Scientist: The target is the twitching motility protein PilI from Pseudomonadota, possibly a single domain of it, and the binder is a 64-residue minibinder.

Target: MTQSTSDLNSGLASKMADSGARRTRLREFQTQLVERMQAATSGATSQARQLGVMIGQSRWLLNLQEAGEIVSVGTIAKVPLTQDWFLGLTNIRGNLISVVDLAHFSGMPPTPIDKESRIVAFAPALGFNCGLLVSRVMGLRNVADMTSQSGGADIAWATQRYVDRDAHVWTELNLSFIVQDPRFLHVGL

Starting binder: MSQQAINAMVSLTESLMEFLKGYSDEEKEEGIDQFIELIIRFLPYPPGEIREKLEILIYIYMNN

Here is the predicted structure of the unmutated complex.
């Protein structure tokens, strides 16, 4: 190893060593991920995370088994003689899906479409080609860090409420239940 | 796909995205691609289903 050399030599050697070392650390880290995957799938201690979304002025949680692709709002083709909360049809990766404004469906003002708006598609396993217009996606939330609230929701698909550390109320939305709601299914006028 | 598999993917994706902080965009893309291929080999689900879930999770971490 060369004794302390010029700034130029030191900088170059450090840059080359950093690149090689970073690739080696990445490979080793990925190997460790495989071991963690095997342990996690054999254990029952994993905490469930849920997708946080803003619908109207309310915070909601979606189960990741039921939530599918999240996209920016593109062109929505309106369908005549349908409810105002049924926005129409949009194309997501070649699949035509229905778009519902859940805030409007629930009696709140229509959701503005802006740069933060997203469509959260239902997972394919639900067998229902639909997506919800949400005001924004708020990342993954860990309900284990929240306190569940007792108290009846009047709506079958609003299944559980939680309070987070900042005193915000989150409501769990069960997509499997909403696709069975007769009001949700009756989009025609 | 089982909730246990989804929970594992969430935890592993979070760990990967934290580890990749400070890497170049090229190194991040390579690391993400290799991670997805590794998970596909070890889970008993269609590769398309696994990729879709992982891409959703990565999207969430990159944008929130």
């Amino acid at each position: 190893m060369t004794q302390s050399t010029s700034d130029l030599n030191s900088g170059l050697a450090s840059k080359m060593a950093d690149s090689g070392a970073r690739r080696t650390r990445l490979r080793e880290f990925q190997t460790q991920l495989v071991e963690r995957m095997q342990a996690a799938t054999s254990g029952a201690t994993s905490q469930a995370r849920q997708l946080g979304v803003m619908i109207g002025q309310s915070r909601w949680l979606l189960n990741l088994q039921e939530a599918g692709e999240i996209v920016s709002v593109g062109t929505i083709a309106k369908v005549p003689l349908t409810q105002d909360w049924f926005l129409g049809l949009t194309n997501i990766r070649g699949n035509l899906i229905s778009v519902v404004d859940l805030a409007h469906f629930s009696g709140m003002p229509p959701t503005p479409i802006d740069k933060e708006s997203r469509i959260v598609a239902f997972a394919p396993a639900l067998g229902f080609n639909c997506g919800l217009l949400v005001s924004r996606v708020m990342g993954l939330r860990n309900v284990a860090d929240m306190t569940s609230q007792s108290g009846g929701a009047d709506i079958a698909w609003a299944t559980q409420r939680y309070v987070d550390r900042d005193a915000h109320v989150w409501t769990e939305l069960n997509l499997s239940f909403i696709v069975q709601d007769p009001r949700f299914l009756h989009v025609g006028l | 796909m089982s909730q246990q598999a989804i929970n594992a993917m969430v935890s592993l994706t979070e760990s990967l995205m934290e580890f990749l902080k400070g890497y170049s965009d090229e190194e991040k893309e390579e690391g993400i691609d290799q991670f997805i291929e590794l998970i596909i080999r070890f889970l008993p689900y269609p590769p398309g289903e696994i990729r879709e879930k992982l891409e959703i999770l990565i999207y969430i971490y990159m944008n929130n």

Where does the binder sit?

Colleague: Its three helices cover a helical stretch of the target, where R22, R25 and R36 flank the hydrophobic L26, F29 and L33, with M37 alongside. They also reach strands and loops that include target L64, I70 and L140. The structures and binding outcomes here are all predictions, with no affinity measurements behind them.

Scientist: How does the mutant with L16H and F19M, both in helix 1, compare with the start?

Colleague: It scores about level, so the start remains the running best. Binder H16 keeps leucine's contacts with target F29 and L33, reaches L26 and hydrogen-bonds to Q30. Binder M19 lies against target R25, L26 and F29, as phenylalanine does. The extra contacts bring no net gain.

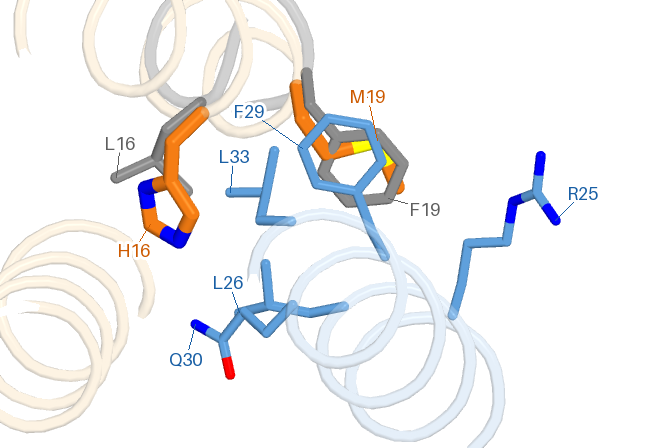
L16H and F19M beside target R25, L26, F29, Q30 and L33, with old side chains gray, new ones orange and target residues blue. These views use one predicted model apiece and draw its polar contacts as dashes; some don't hold up in repeat predictions, and the text doesn't count them.

Scientist: What about S11Q, in the same helix?

Colleague: Predicted binding is essentially unchanged, and the mutation is not kept. Serine only grazes target R36, whereas the longer glutamine hydrogen-bonds to target S46. Binder Q4 loses its bond to the backbone of target G43, which may offset that.

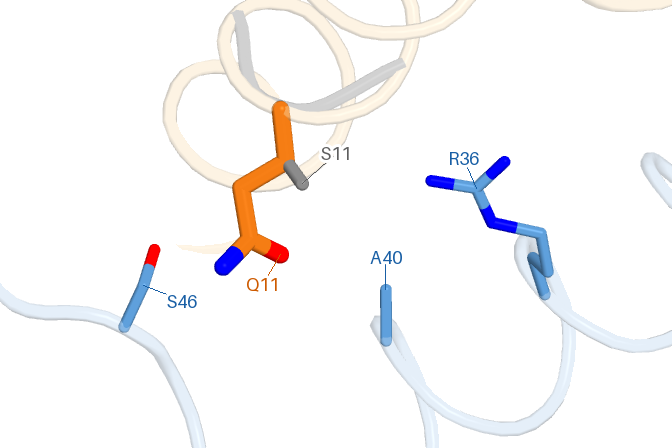
S11Q with target R36, A40 and S46.

Scientist: And F19L with K53E, in helix 3?

Colleague: That pair is predicted to weaken binding greatly and is dropped. In the running best, F19 covers target R25, L26 and F29, and binder K53 hydrogen-bonds to the backbone of target L64 and A67. The mutant cannot be placed reliably, so its contacts are unknown. Leucine offers less surface, and glutamate cannot donate lysine's hydrogen bonds, so either could contribute.

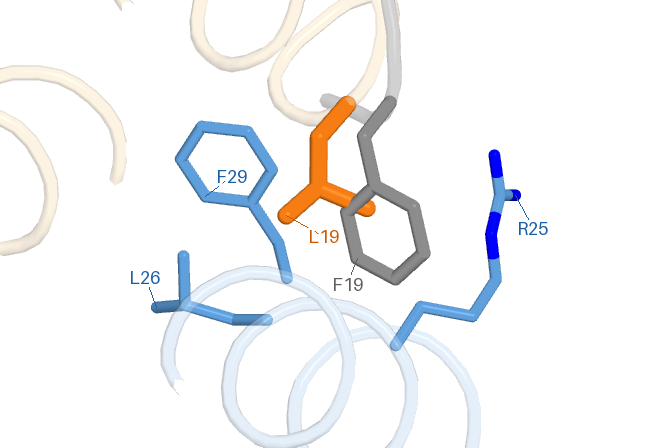
F19L with target R25, L26 and F29.

Scientist: What do Q3Y and N64T do, at opposite ends of the binder?

Colleague: The mutant scores below the running best, which stands. Binder T64 extends asparagine's contact with target G139 to V137 and M138. However, binder Q3 rests on target Q65, while tyrosine only brushes it and N63. Binder Q4 also loses its hold on target A40 and T41. Those losses may outweigh the gain at the far end.

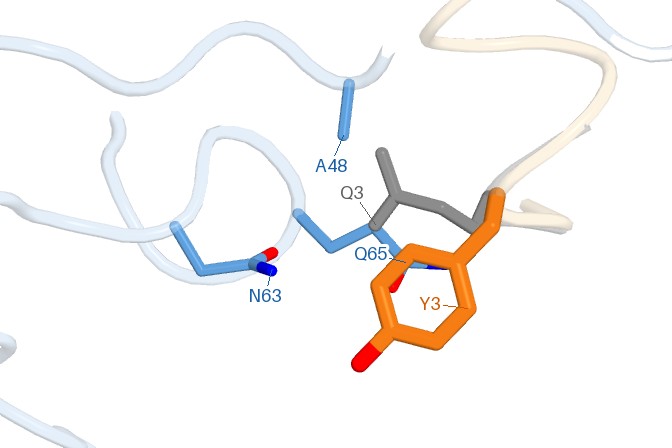
Q3Y with target A48, N63 and Q65.

Scientist: How does L16F fare alone?

Colleague: It makes no clear difference to predicted binding and is left out. Like histidine, the ring adds target L26 and Q30 to leucine's contacts with F29 and L33. Elsewhere, binder N7 gains a hydrogen bond and binder Q4 loses one. Covering more surface here seems to earn little.

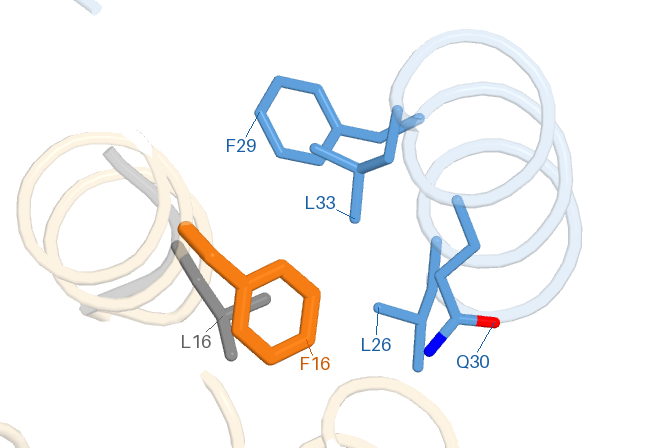
L16F with target L26, F29, Q30 and L33.

Scientist: What about A8L in helix 1 with I56M in helix 3?

Colleague: Together they are predicted to strengthen binding, and this mutant becomes the running best. Alanine hardly reaches target A40 and T41, while leucine settles against M37 and A40. Binder I56 touches target G68 and E69, whereas the flexible methionine spreads across L64, A67, G68 and I70. Both plausibly improve hydrophobic packing, even though binder Q4 loses contacts, but neither can be credited alone.

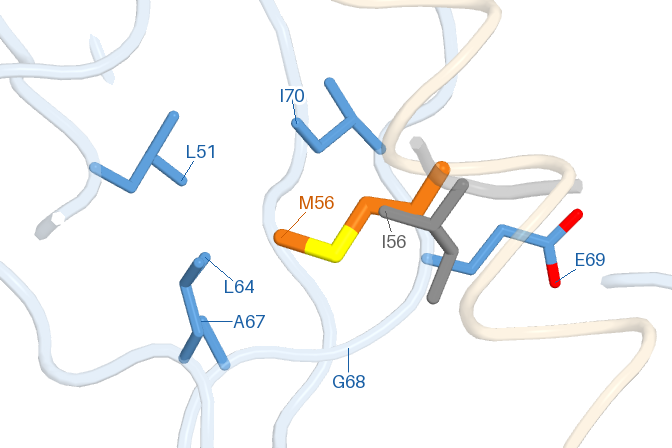
I56M with target L51, L64, A67, G68, E69 and I70.

Scientist: From there, what happens with I6P and M56Q?

Colleague: The mutant scores far below the running best and is discarded. Before the change, binder I6 sits against target L64 and Q65, and binder M56 also reaches target L64. Afterwards there is no dependable model of the complex. Proline may disturb helix 1, and glutamine puts a polar amide where methionine meets hydrophobic side chains.

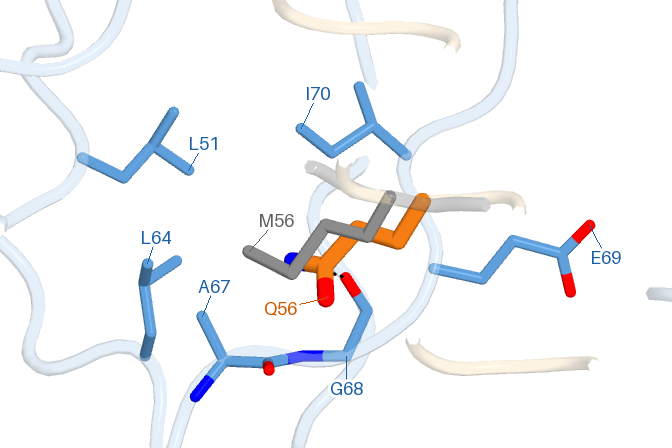
M56Q with target L51, L64, A67, G68, E69 and I70.

Scientist: And E52R, in helix 3?

Colleague: It scores above the running best and takes its place. Glutamate scarcely meets target R93 and P124, while arginine lies against R93. That brings two positive charges together, so simple electrostatics would suggest the opposite result. Arginines can stack, and contacts shift around binder M56 and N64, but the contacts do not clearly explain the gain.

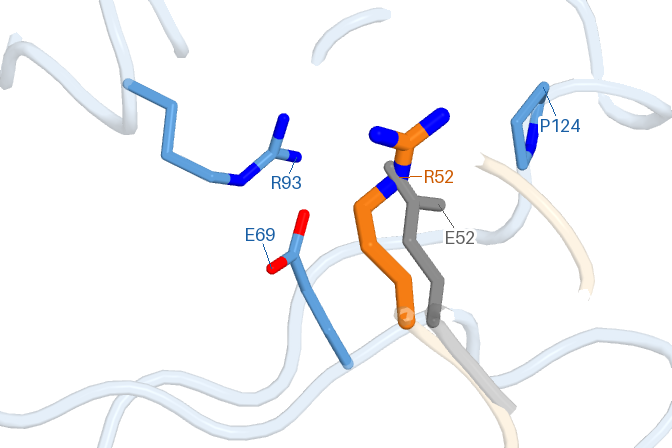
E52R with target E69, R93 and P124.

Scientist: What if R52W is combined with Y59V, further along that helix?

Colleague: Predicted binding weakens sharply, so binder R52 and Y59 stay. Tryptophan still rests on target R93, and binder E55 gains a salt bridge to it. But binder Y59 lies against target I70 and R118 and hydrogen-bonds to the latter, whereas the short valine only skims I70. Losing the tyrosine looks the likelier cause, though the pair does not isolate it.

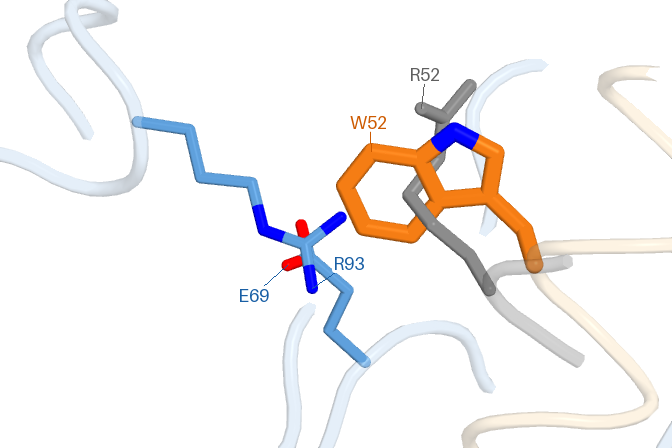
R52W with target E69 and R93.

Scientist: How about L8Y and E14S, back in helix 1?

Colleague: This mutant scores below the running best, and neither mutation is kept. Tyrosine touches target A40, as leucine does, and finds no new partner. Serine gives up the salt bridge from binder E14 to target R49 and makes no lasting contact. The missing charge pair is a plausible cause.

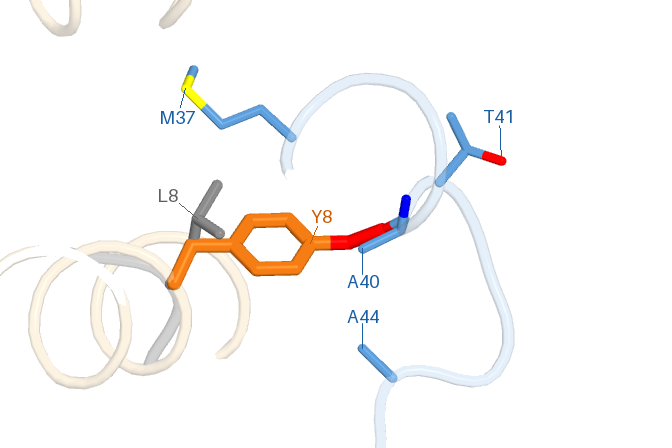
L8Y with target M37, A40, T41 and A44.

Scientist: What do I39V and F42N do in helix 2?

Colleague: They are predicted to strengthen binding, and both are carried forward. Binder V39 keeps isoleucine's contact with target M37. Binder F42 touches target M37 and Q38, while asparagine touches V34 and M37, and binder L43 now reaches M37 too. Smaller side chains may let the helix fit more comfortably, but their separate effects are unknown.

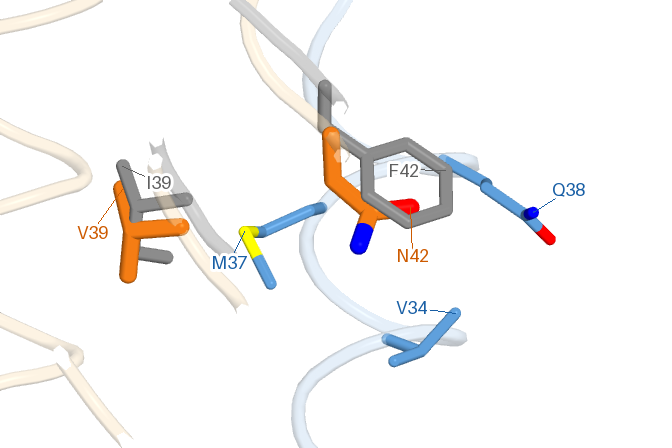
I39V and F42N with target V34, M37 and Q38.

Scientist: And Q4E in helix 1 with K53M in helix 3?

Colleague: The mutant roughly ties with the running best, which is retained. Binder Q4 has no stable contact by now, and glutamate merely grazes target T45. Methionine replaces lysine's hydrogen bonds to the backbone of target L64 and A67 with packing against L64. Those bonds therefore seem replaceable, so their loss alone may not explain the result for F19L with K53E.

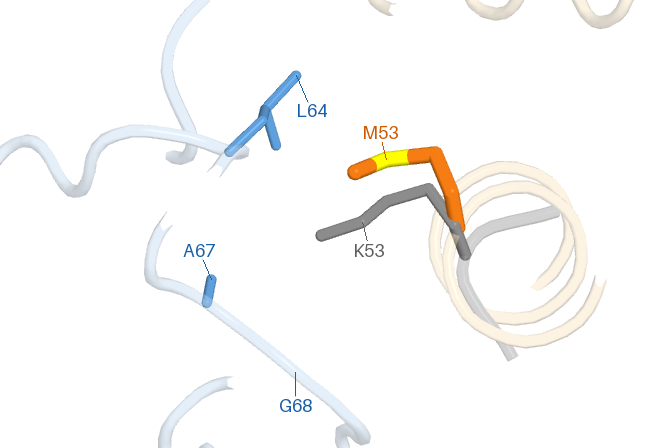
K53M with target L64, A67 and G68.

Scientist: What about Y23E, in the loop after helix 1?

Colleague: This mutation is predicted to strengthen binding and joins the running best. Tyrosine leans on target R22 and hydrogen-bonds to R25, while glutamate forms salt bridges with both. Binder E30 also takes over from binder E27 in pairing with target R22. A negative charge appears well suited to these neighboring arginines.

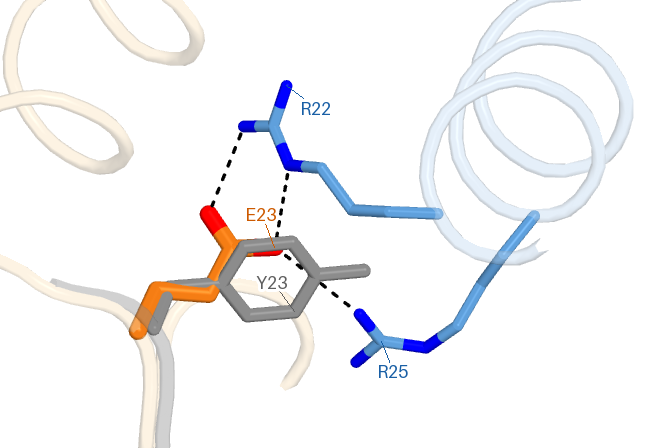
Y23E with target R22 and R25.

Scientist: How does L16Y compare?

Colleague: It scores below the running best, so leucine stays. Leucine here touches target F29, and tyrosine adds L26, L33 and a hydrogen bond to Q30. Meanwhile, binder S11, S15 and F19 each lose a contact along the target helix. Histidine and phenylalanine are tolerated in the starting design, so a ring alone is an unlikely explanation. Tyrosine's extra length may shift helix 1 in this background.

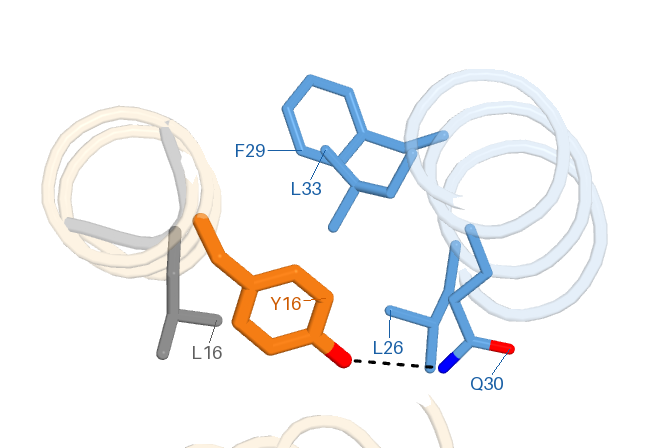
L16Y with target L26, F29, Q30 and L33.

Scientist: And I6K, near the start of helix 1?

Colleague: It is predicted to weaken binding severely and is rejected. Isoleucine contacts target L64 and Q65, while lysine keeps only Q65. Hydrogen bonds from binder M1 to target Q65 and from binder Y61 to target R49 also disappear. A charged side chain is probably a poor replacement for hydrophobic packing against target L64.

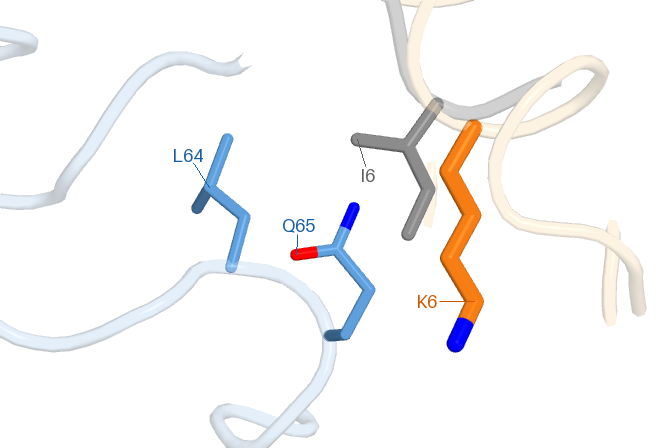
I6K with target L64 and Q65.

Scientist: Which design ranks highest overall?

Colleague: The one carrying A8L, Y23E, I39V, F42N, E52R and I56M. It scores far above the start, and its interface is modelled with confidence.

Final binder: MSQQAINLMVSLTESLMEFLKGESDEEKEEGIDQFIELVIRNLPYPPGEIRRKLEMLIYIYMNN

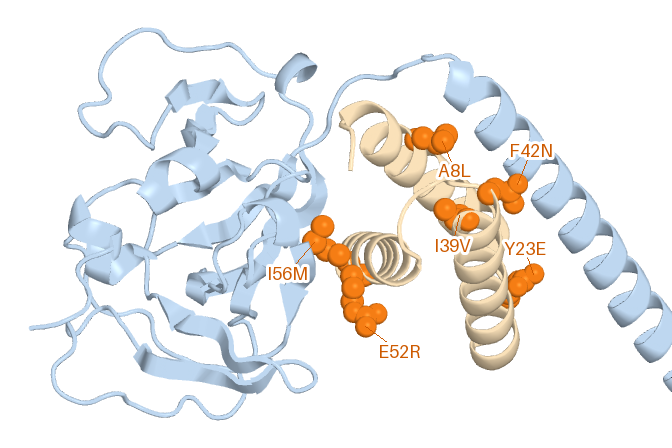
The final complex, with the target pale blue, the binder pale orange and side chains that differ from the start as orange spheres.

Scientist: So what does this target want from a binder?

Colleague: The predictions favor hydrophobic packing on two patches. On the target helix, binder L8, L12, L16, F19 and L38 cover the surface around target F29, L33 and M37, with the smaller pair V39 and N42 alongside on the binder. On the strands and loops, binder I6 meets target L64, while binder M56, Y59 and I60 gather around target I70.

Around these patches, they favor acidic side chains at binder 23, facing target R22 and R25, and probably at binder 14, facing target R49. Arginine is preferred to glutamate at binder 52, for unclear reasons.

Single mutations argue against lysine at binder 6 and tyrosine at binder 16. Paired mutations suggest, less certainly, avoiding proline at binder 6, a polar residue at 56, an acid at 53, leucine at 19 and a short side chain at 59.